# Substitutions in a nanobody against the lactadherin F5/8 type C domain

A tryptophan on a surface loop is the landmark of this site on the F5/8 type C domain of mouse lactadherin. Around it lie other aromatic and aliphatic side chains, interspersed with charged ones.

Target sequence: CSEPLGLKNNTIPDSQMSASSSYKTWNLRAFGWYPHLGRLDNQGKINAWTAQSNSAKEWLQVDLGTQRQVTGIITQGARDFGHIQYVASYKVAHSDDGVQWTVYEEQGSSKVFQGNLDNNSHKKNIFEKPFMARYVRVLPVSWHNRITLRLELLGC

Starting nanobody: EVQLVESGGGLVQPGRSLTLSCAASGFTFSVAAMGWYRQAPGKQRELVAAIQADRIEYADSVKGRFTISRDNAKNSIYLQMNSLRPEDTALYYCAAPETFTDKDYWGQGTQVTVSS

Backbone model:
Amino acid sequence: CSEPLGLKNNTIPDSQMSASSSYKTWNLRAFGWYPHLGRLDNQGKINAWTAQSNSAKEWLQVDLGTQRQVTGIITQGARDFGHIQYVASYKVAHSDDGVQWTVYEEQGSSKVFQGNLDNNSHKKNIFEKPFMARYVRVLPVSWHNRITLRLELLGC
Amino acid sequence: EVQLVESGGGLVQPGRSLTLSCAASGFTFSVAAMGWYRQAPGKQRELVAAIQADRIEYADSVKGRFTISRDNAKNSIYLQMNSLRPEDTALYYCAAPETFTDKDYWGQGTQVTVSS
Repeated sequence: CSEPLGLKNNTIPDSQMSASSSYKTWNLRAFGWYPHLGRLDNQGKINAWTAQSNSAKEWLQVDLGTQRQVTGIITQGARDFGHIQYVASYKVAHSDDGVQWTVYEEQGSSKVFQGNLDNNSHKKNIFEKPFMARYVRVLPVSWHNRITLRLELLGC
Repeated sequence: EVQLVESGGGLVQPGRSLTLSCAASGFTFSVAAMGWYRQAPGKQRELVAAIQADRIEYADSVKGRFTISRDNAKNSIYLQMNSLRPEDTALYYCAAPETFTDKDYWGQGTQVTVSS
């Protein structure tokens, strides 16, 4: 199965999206690129999650509410007033309790997925080995300008 | 060259109103936000109001009295200052952040003096 799990259509509520940090213009709360904005095809001038810093320690997390089969992911970048920003490659981690995490592997090692190449195109990645999890994290590995994501999870 | 030019300052009595304007010029308008800051004598510069798209933030000290607005066709922002108080006396600056740097663009400021 490869059905959207509810980020784009808001079935997954804002309270179930979180991140390591959020970039805020002038550190002003009203101007934050919060995790709940990181929904595929979200529109507007602040329309995605953007991490506070460009570091591989940053992450975006989705709580699916219950254990779900996750079969794929679609990612998208964004534009901050004309400046293109996106995650170019990433790892995926998953968890049942939000505390102990498993990094997704293929061929016995951590899988680094190719991400986006521009601010707006969808990039779909299918997990060769679908997994059951309640929590999913995207772990950026490389990026252009800023770590910025909009995404949808696929499964059943 | 980026320029931010403020106007509209002056001397006013407490309780009166002023409107400040800031015109941006010398670039394609590519900044993510614009705002008003002020600096009173002997104090640090502080945010008054900021606007980015349809999002607005005000300092607590001016909420309900000041209104920021933006006219993208004129590349301008405005600050409507109502119910002015002596503590609003300051040099008011228009500012805009530069994307991807810690650098901000600043105007030269316009003086607002509120006194009897």

All structures and binding effects here are computed, not measured. Numbering is sequential along each chain and follows no antibody scheme.

In the starting model, target W26 is surrounded by binder Y37, A50, A95, P97 and D104. CDR2 lies along target L28 to F31 and reaches K45 and I46, CDR1 meets target F81, and CDR3 extends to target H83 and R146. Each variant is compared with its parent, the best design so far. All substitutions are in the binder.

## V31T, T99M and D102E

Together, V31T, T99M and D102E are predicted to be neutral. In CDR1, T31 contacts target K45 and F81 and hydrogen-bonds to the G82 backbone. In CDR3, M99 spreads beyond target H83 to D80, F81 and R146, while position 102 still has no steady partner. The broader contact brings no advantage, and the parent stays.

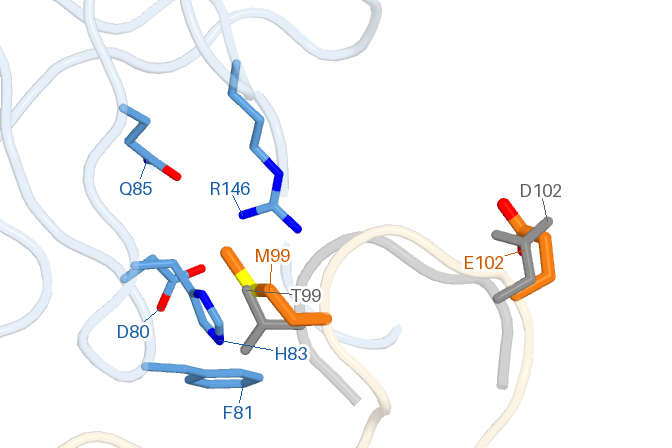
T99M and D102E near target D80, F81, H83 and R146, with old side chains gray, new ones orange and target residues blue. The close-ups each come from a single predicted structure, whose polar contacts are dashed; the text goes by what most predictions agree on, which may be fewer bonds.

## F100E

F100E is predicted to destabilize the complex. This CDR3 phenylalanine rests against target H83, N145 and R146, whereas glutamate keeps only H83. Its new hydrogen bond there probably cannot repay the loss of nonpolar packing and the cost of desolvating a carboxylate.

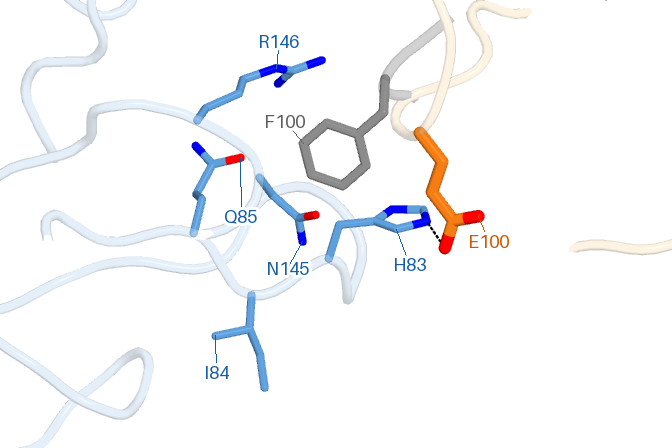
F100E beside target H83, N145 and R146.

## E57Y, P97R and F100L

With E57Y, P97R and F100L, predicted affinity is about the same, so none is kept. In CDR2, Y57 still touches target L28 but lacks glutamate's hydrogen bonds to the R29 and A30 backbone. In CDR3, R97 retains proline's contacts with target T25 and W26, and L100 stays against H83 and N145.

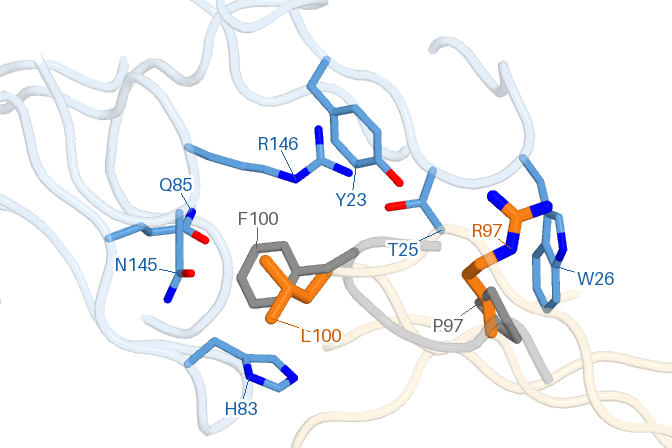
F100L and P97R with target T25, W26, H83 and R146.

## F100L

F100L alone is also predicted to be neutral and is set aside. Leucine gives up packing against target R146 but keeps H83 and N145. The contrast with glutamate suggests that hydrophobicity matters more here than the ring.

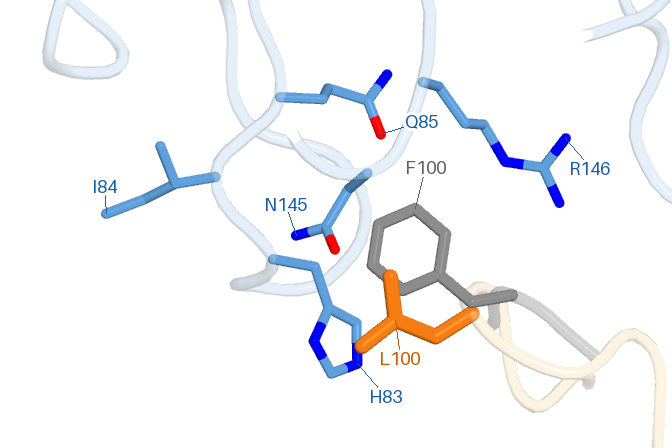
F100L next to target H83, N145 and R146.

## S30L, Q52F and R55M

The modelled interface deteriorates with S30L, Q52F and R55M. L30 in CDR1 only grazes target K45, while F52 in CDR2 adds target K45 and F81 to its contacts. M55 preserves packing on target F31 and I46 but cannot make arginine's hydrogen bonds to the A30, G32 and I46 backbone. Lost CDR2 polarity may contribute, though no substitution is isolated.

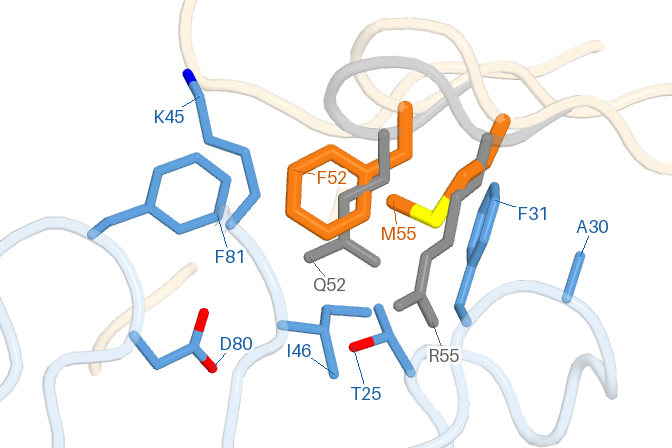
Q52F and R55M among target F31, K45, I46 and F81.

## S30I, I51H and A95F

The combination of S30I, I51H and A95F is computed to be strongly unfavorable, and no reliable binding mode emerges. In the parent, S30 and I51 have little target contact, but A95 in CDR3 lies directly against target W26. A phenyl ring there could crowd the tryptophan.

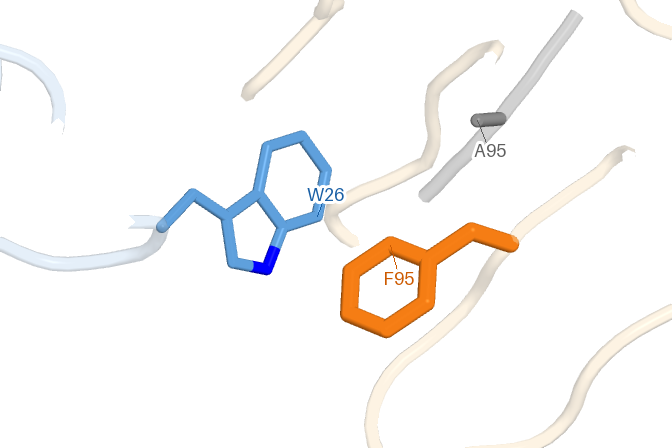
A95F beside target W26.

## A33L, A50S and T99L

Predicted affinity is much lower with A33L, A50S and T99L, and the binder cannot be placed with confidence. The parent's A33 skims target T25 and F31, A50 meets W26 and F31, and T99 touches H83. A hydroxyl at position 50 may suit its aromatic neighbors poorly, but the effects cannot be separated.

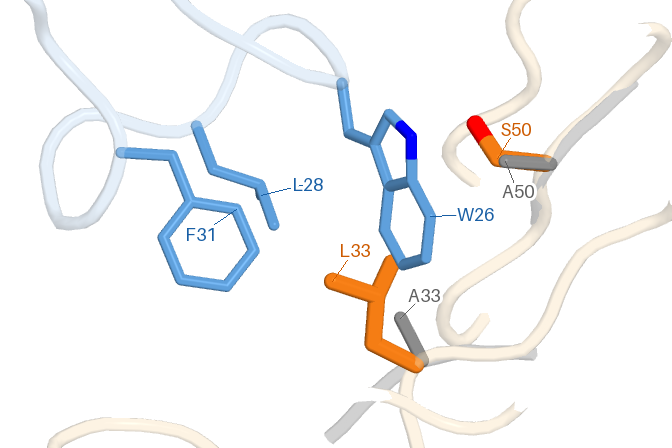
A33L and A50S with target W26, L28 and F31, the old binder superimposed on the new pose.

## Q52L

Q52L is predicted to be deleterious. Leucine keeps target F31 and I46 and adds K45, so its own contacts do not explain the result. The cost may be indirect, since binder R55 and E57 lose their hydrogen bonds to the backbone of target G32 and R29, respectively.

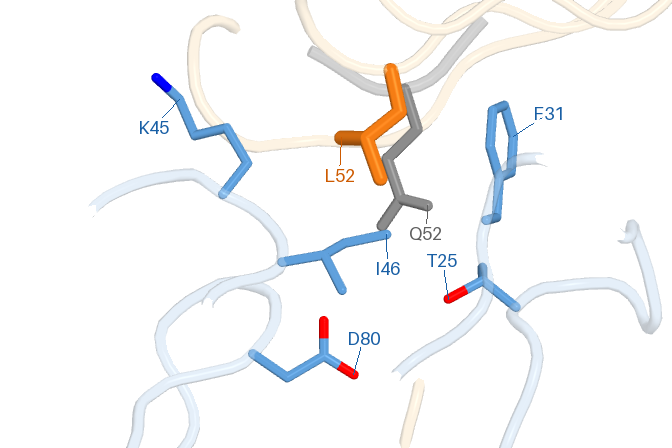
Q52L near target F31, K45 and I46.

## A32F, A50F and T99Q

Introducing A32F, A50F and T99Q is predicted to destabilize the complex severely, leaving no trustworthy model of the contacts. Both alanines already touch target aromatics in the parent, A32 at F81 and A50 at W26 and F31, so the added rings may not fit. The effect of replacing T99, beside target H83, is unresolved.

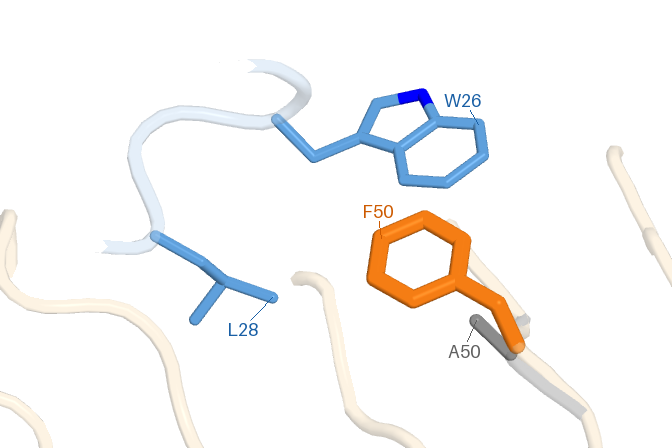
A50F with target W26 and L28, the old binder overlaid on the new pose.

## A33L, A53L and P97R

The modelled interface improves slightly with A33L, A53L and P97R, and this variant becomes the parent. L33 in CDR1 now packs against target T25, W26 and F31, and L53 in CDR2 extends from target K45 to F81. R97 adds a hydrogen bond to target Y23, though it approaches the like-charged R146. Fuller packing around the aromatics is a plausible explanation, but the credit belongs to the set.

CDR3 also sits differently in this parent, with T99 on target F81, F100 on G82, and D102 in a salt bridge with R146.

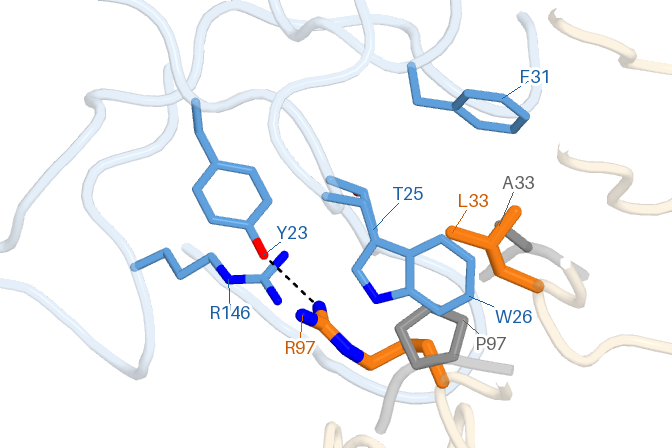
P97R and A33L with target Y23, T25, W26, F31 and R146.

## F100L

On the new parent, F100L leaves predicted affinity essentially unchanged and is not retained. Either side chain lies against target G82, a contact that apparently needs no aromatic ring.

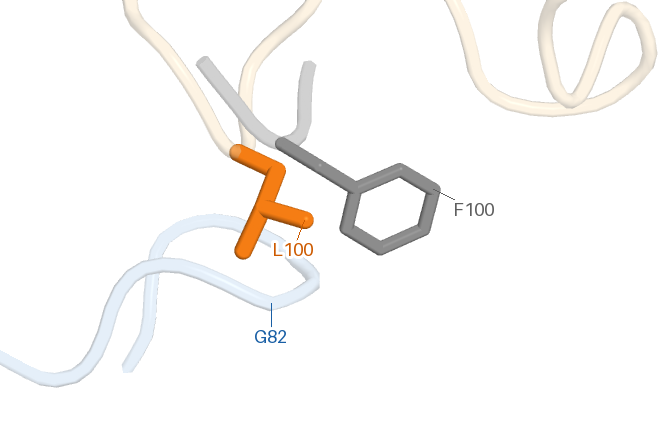
F100L beside target G82.

## Q52L

Q52L is predicted to be neutral in this background, so glutamine stays. Leucine maintains target F31 and F81 and adds K45, while binder L53 loses K45. Given its earlier penalty, the effect of this substitution seems to depend on the surrounding residues.

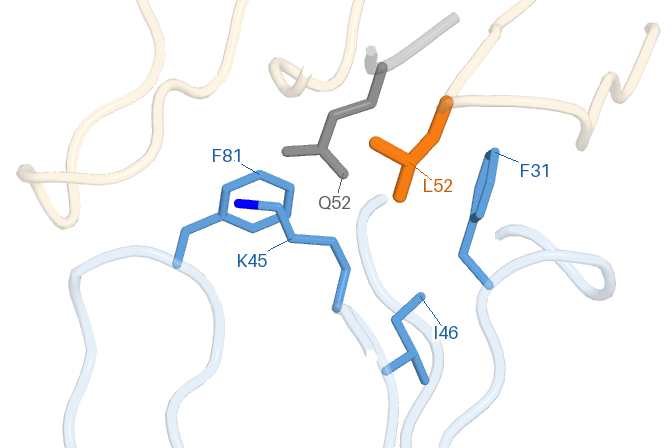
Q52L among target F31, K45, I46 and F81.

## D102N

D102N makes no appreciable computed difference, and aspartate remains. The salt bridge to target R146 gives way to packing and a hydrogen bond with H83, perhaps an even exchange.

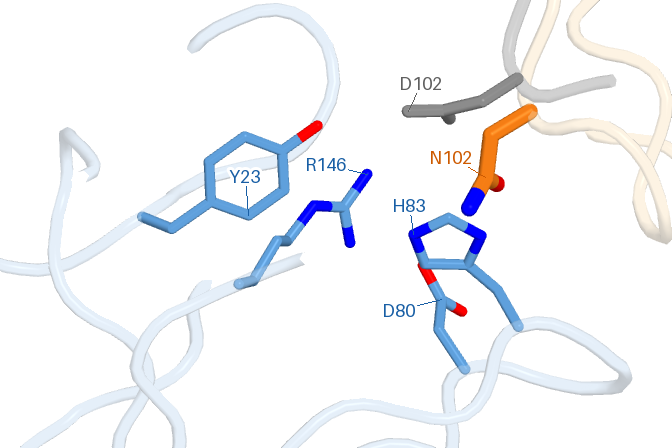
D102N near target D80, H83 and R146.

## L53A, R55G and R97S

Shortening side chains through L53A, R55G and R97S is predicted to be neutral, and the parent stands. A53 loses target F81, G55 almost leaves the interface, and S97 keeps only target W26. New CDR1 contacts with target F81 and K45, plus relief of repulsion near R146, may compensate. In this combination, at least, neither arginine appears essential.

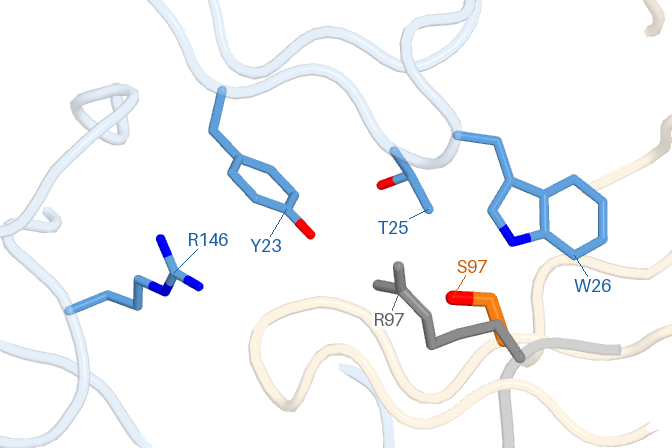
R97S with target Y23, T25, W26 and R146.

## T99V

T99V is predicted to stabilize the complex and is carried forward. Valine keeps the contact with target F81, and the binder backbone at both 99 and 100 now hydrogen-bonds to target H83. Exchanging a hydroxyl for a methyl preserves the branched shape while presumably suiting the phenyl ring better, which may let CDR3 settle against the target.

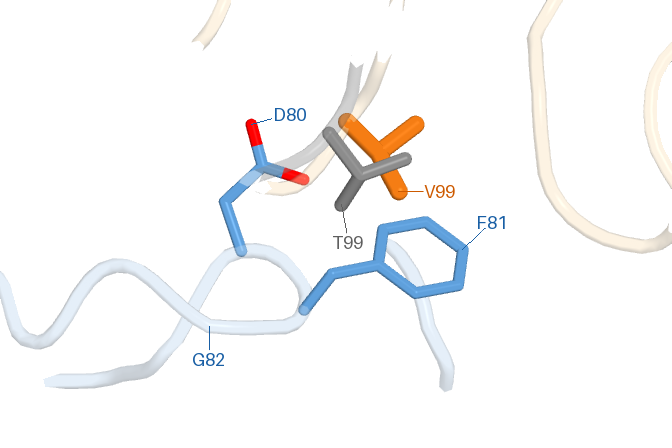
T99V beside target D80, F81 and G82.

## V31T and D102E

Predicted affinity is slightly higher with V31T and D102E, and both join the parent. T31 lies on target F81 as valine did. E102, like aspartate, touches target H83 and pairs with R146 while sitting near the acidic D80. The unchanged contacts do not explain this small gain.

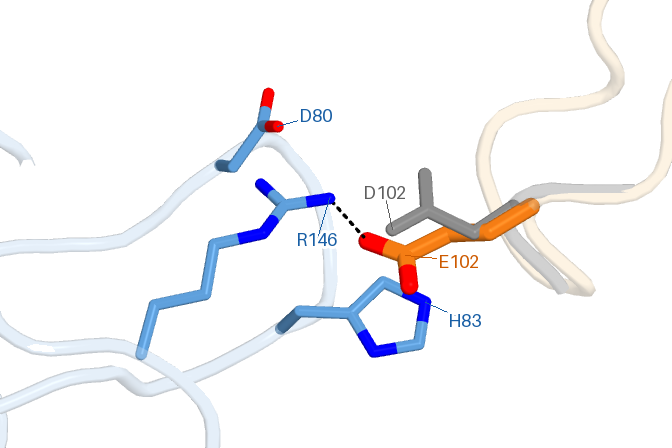
D102E with target D80, H83 and R146.

## E57Y, V99M and F100L

The set of E57Y, V99M and F100L is computed to be unfavorable. M99 and L100 preserve their predecessors' contacts. Y57 gains target F31 but forfeits the hydrogen bonds to the R29 and A30 backbone, and binder D104 and E102 lose packing on target W26 and H83, respectively. These losses may add up, but E57Y also occurs in an earlier neutral variant and cannot be blamed alone.

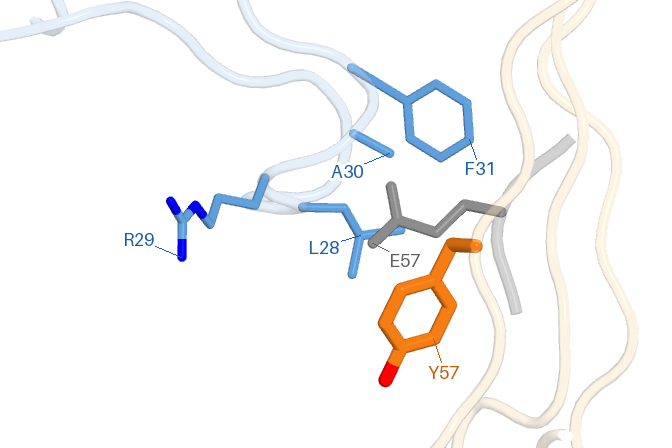
E57Y alongside target L28, R29, A30 and F31.

## The final design and what the target favors

The best design carries V31T, A33L, A53L, P97R, T99V and D102E. Its interface is modelled with confidence, and its predicted affinity is far higher than that of the start.

Final sequence: EVQLVESGGGLVQPGRSLTLSCAASGFTFSTALMGWYRQAPGKQRELVAAIQLDRIEYADSVKGRFTISRDNAKNSIYLQMNSLRPEDTALYYCAAREVFTEKDYWGQGTQVTVSS

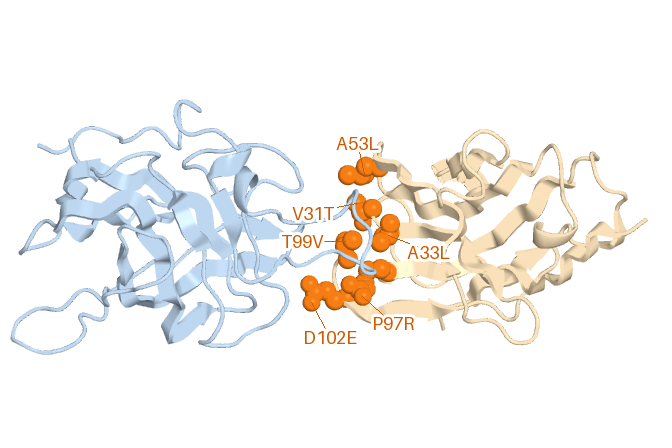
The final complex, with the target pale blue, the binder pale orange and side chains that differ from the start as orange spheres.

The predictions favor close, largely nonpolar packing around target W26, F31 and F81. Binder L33, Y37, A95, R97 and the hydrogen-bonding D104 enclose W26, while T31, Q52, L53 and V99 meet F81. The clearest single preference is for valine over threonine at 99, accompanied by binder backbone hydrogen bonds to target H83.

Around this core, the models support a hydrophobic residue at binder 100, either phenylalanine or leucine, and an acid or amide at 102, near target H83 and R146. Glutamine at 52 and glutamate at 57, which hydrogen-bonds to the target backbone, are the safer choices, although replacements are tolerated in some backgrounds.

The predictions argue against glutamate at 100 and, less directly, against aromatic bulk at 32, 50 and 95 or serine at 50. The latter substitutions appear only in combinations, but each of those variants is computed to be strongly unfavorable, so alanine remains the favored choice at these positions.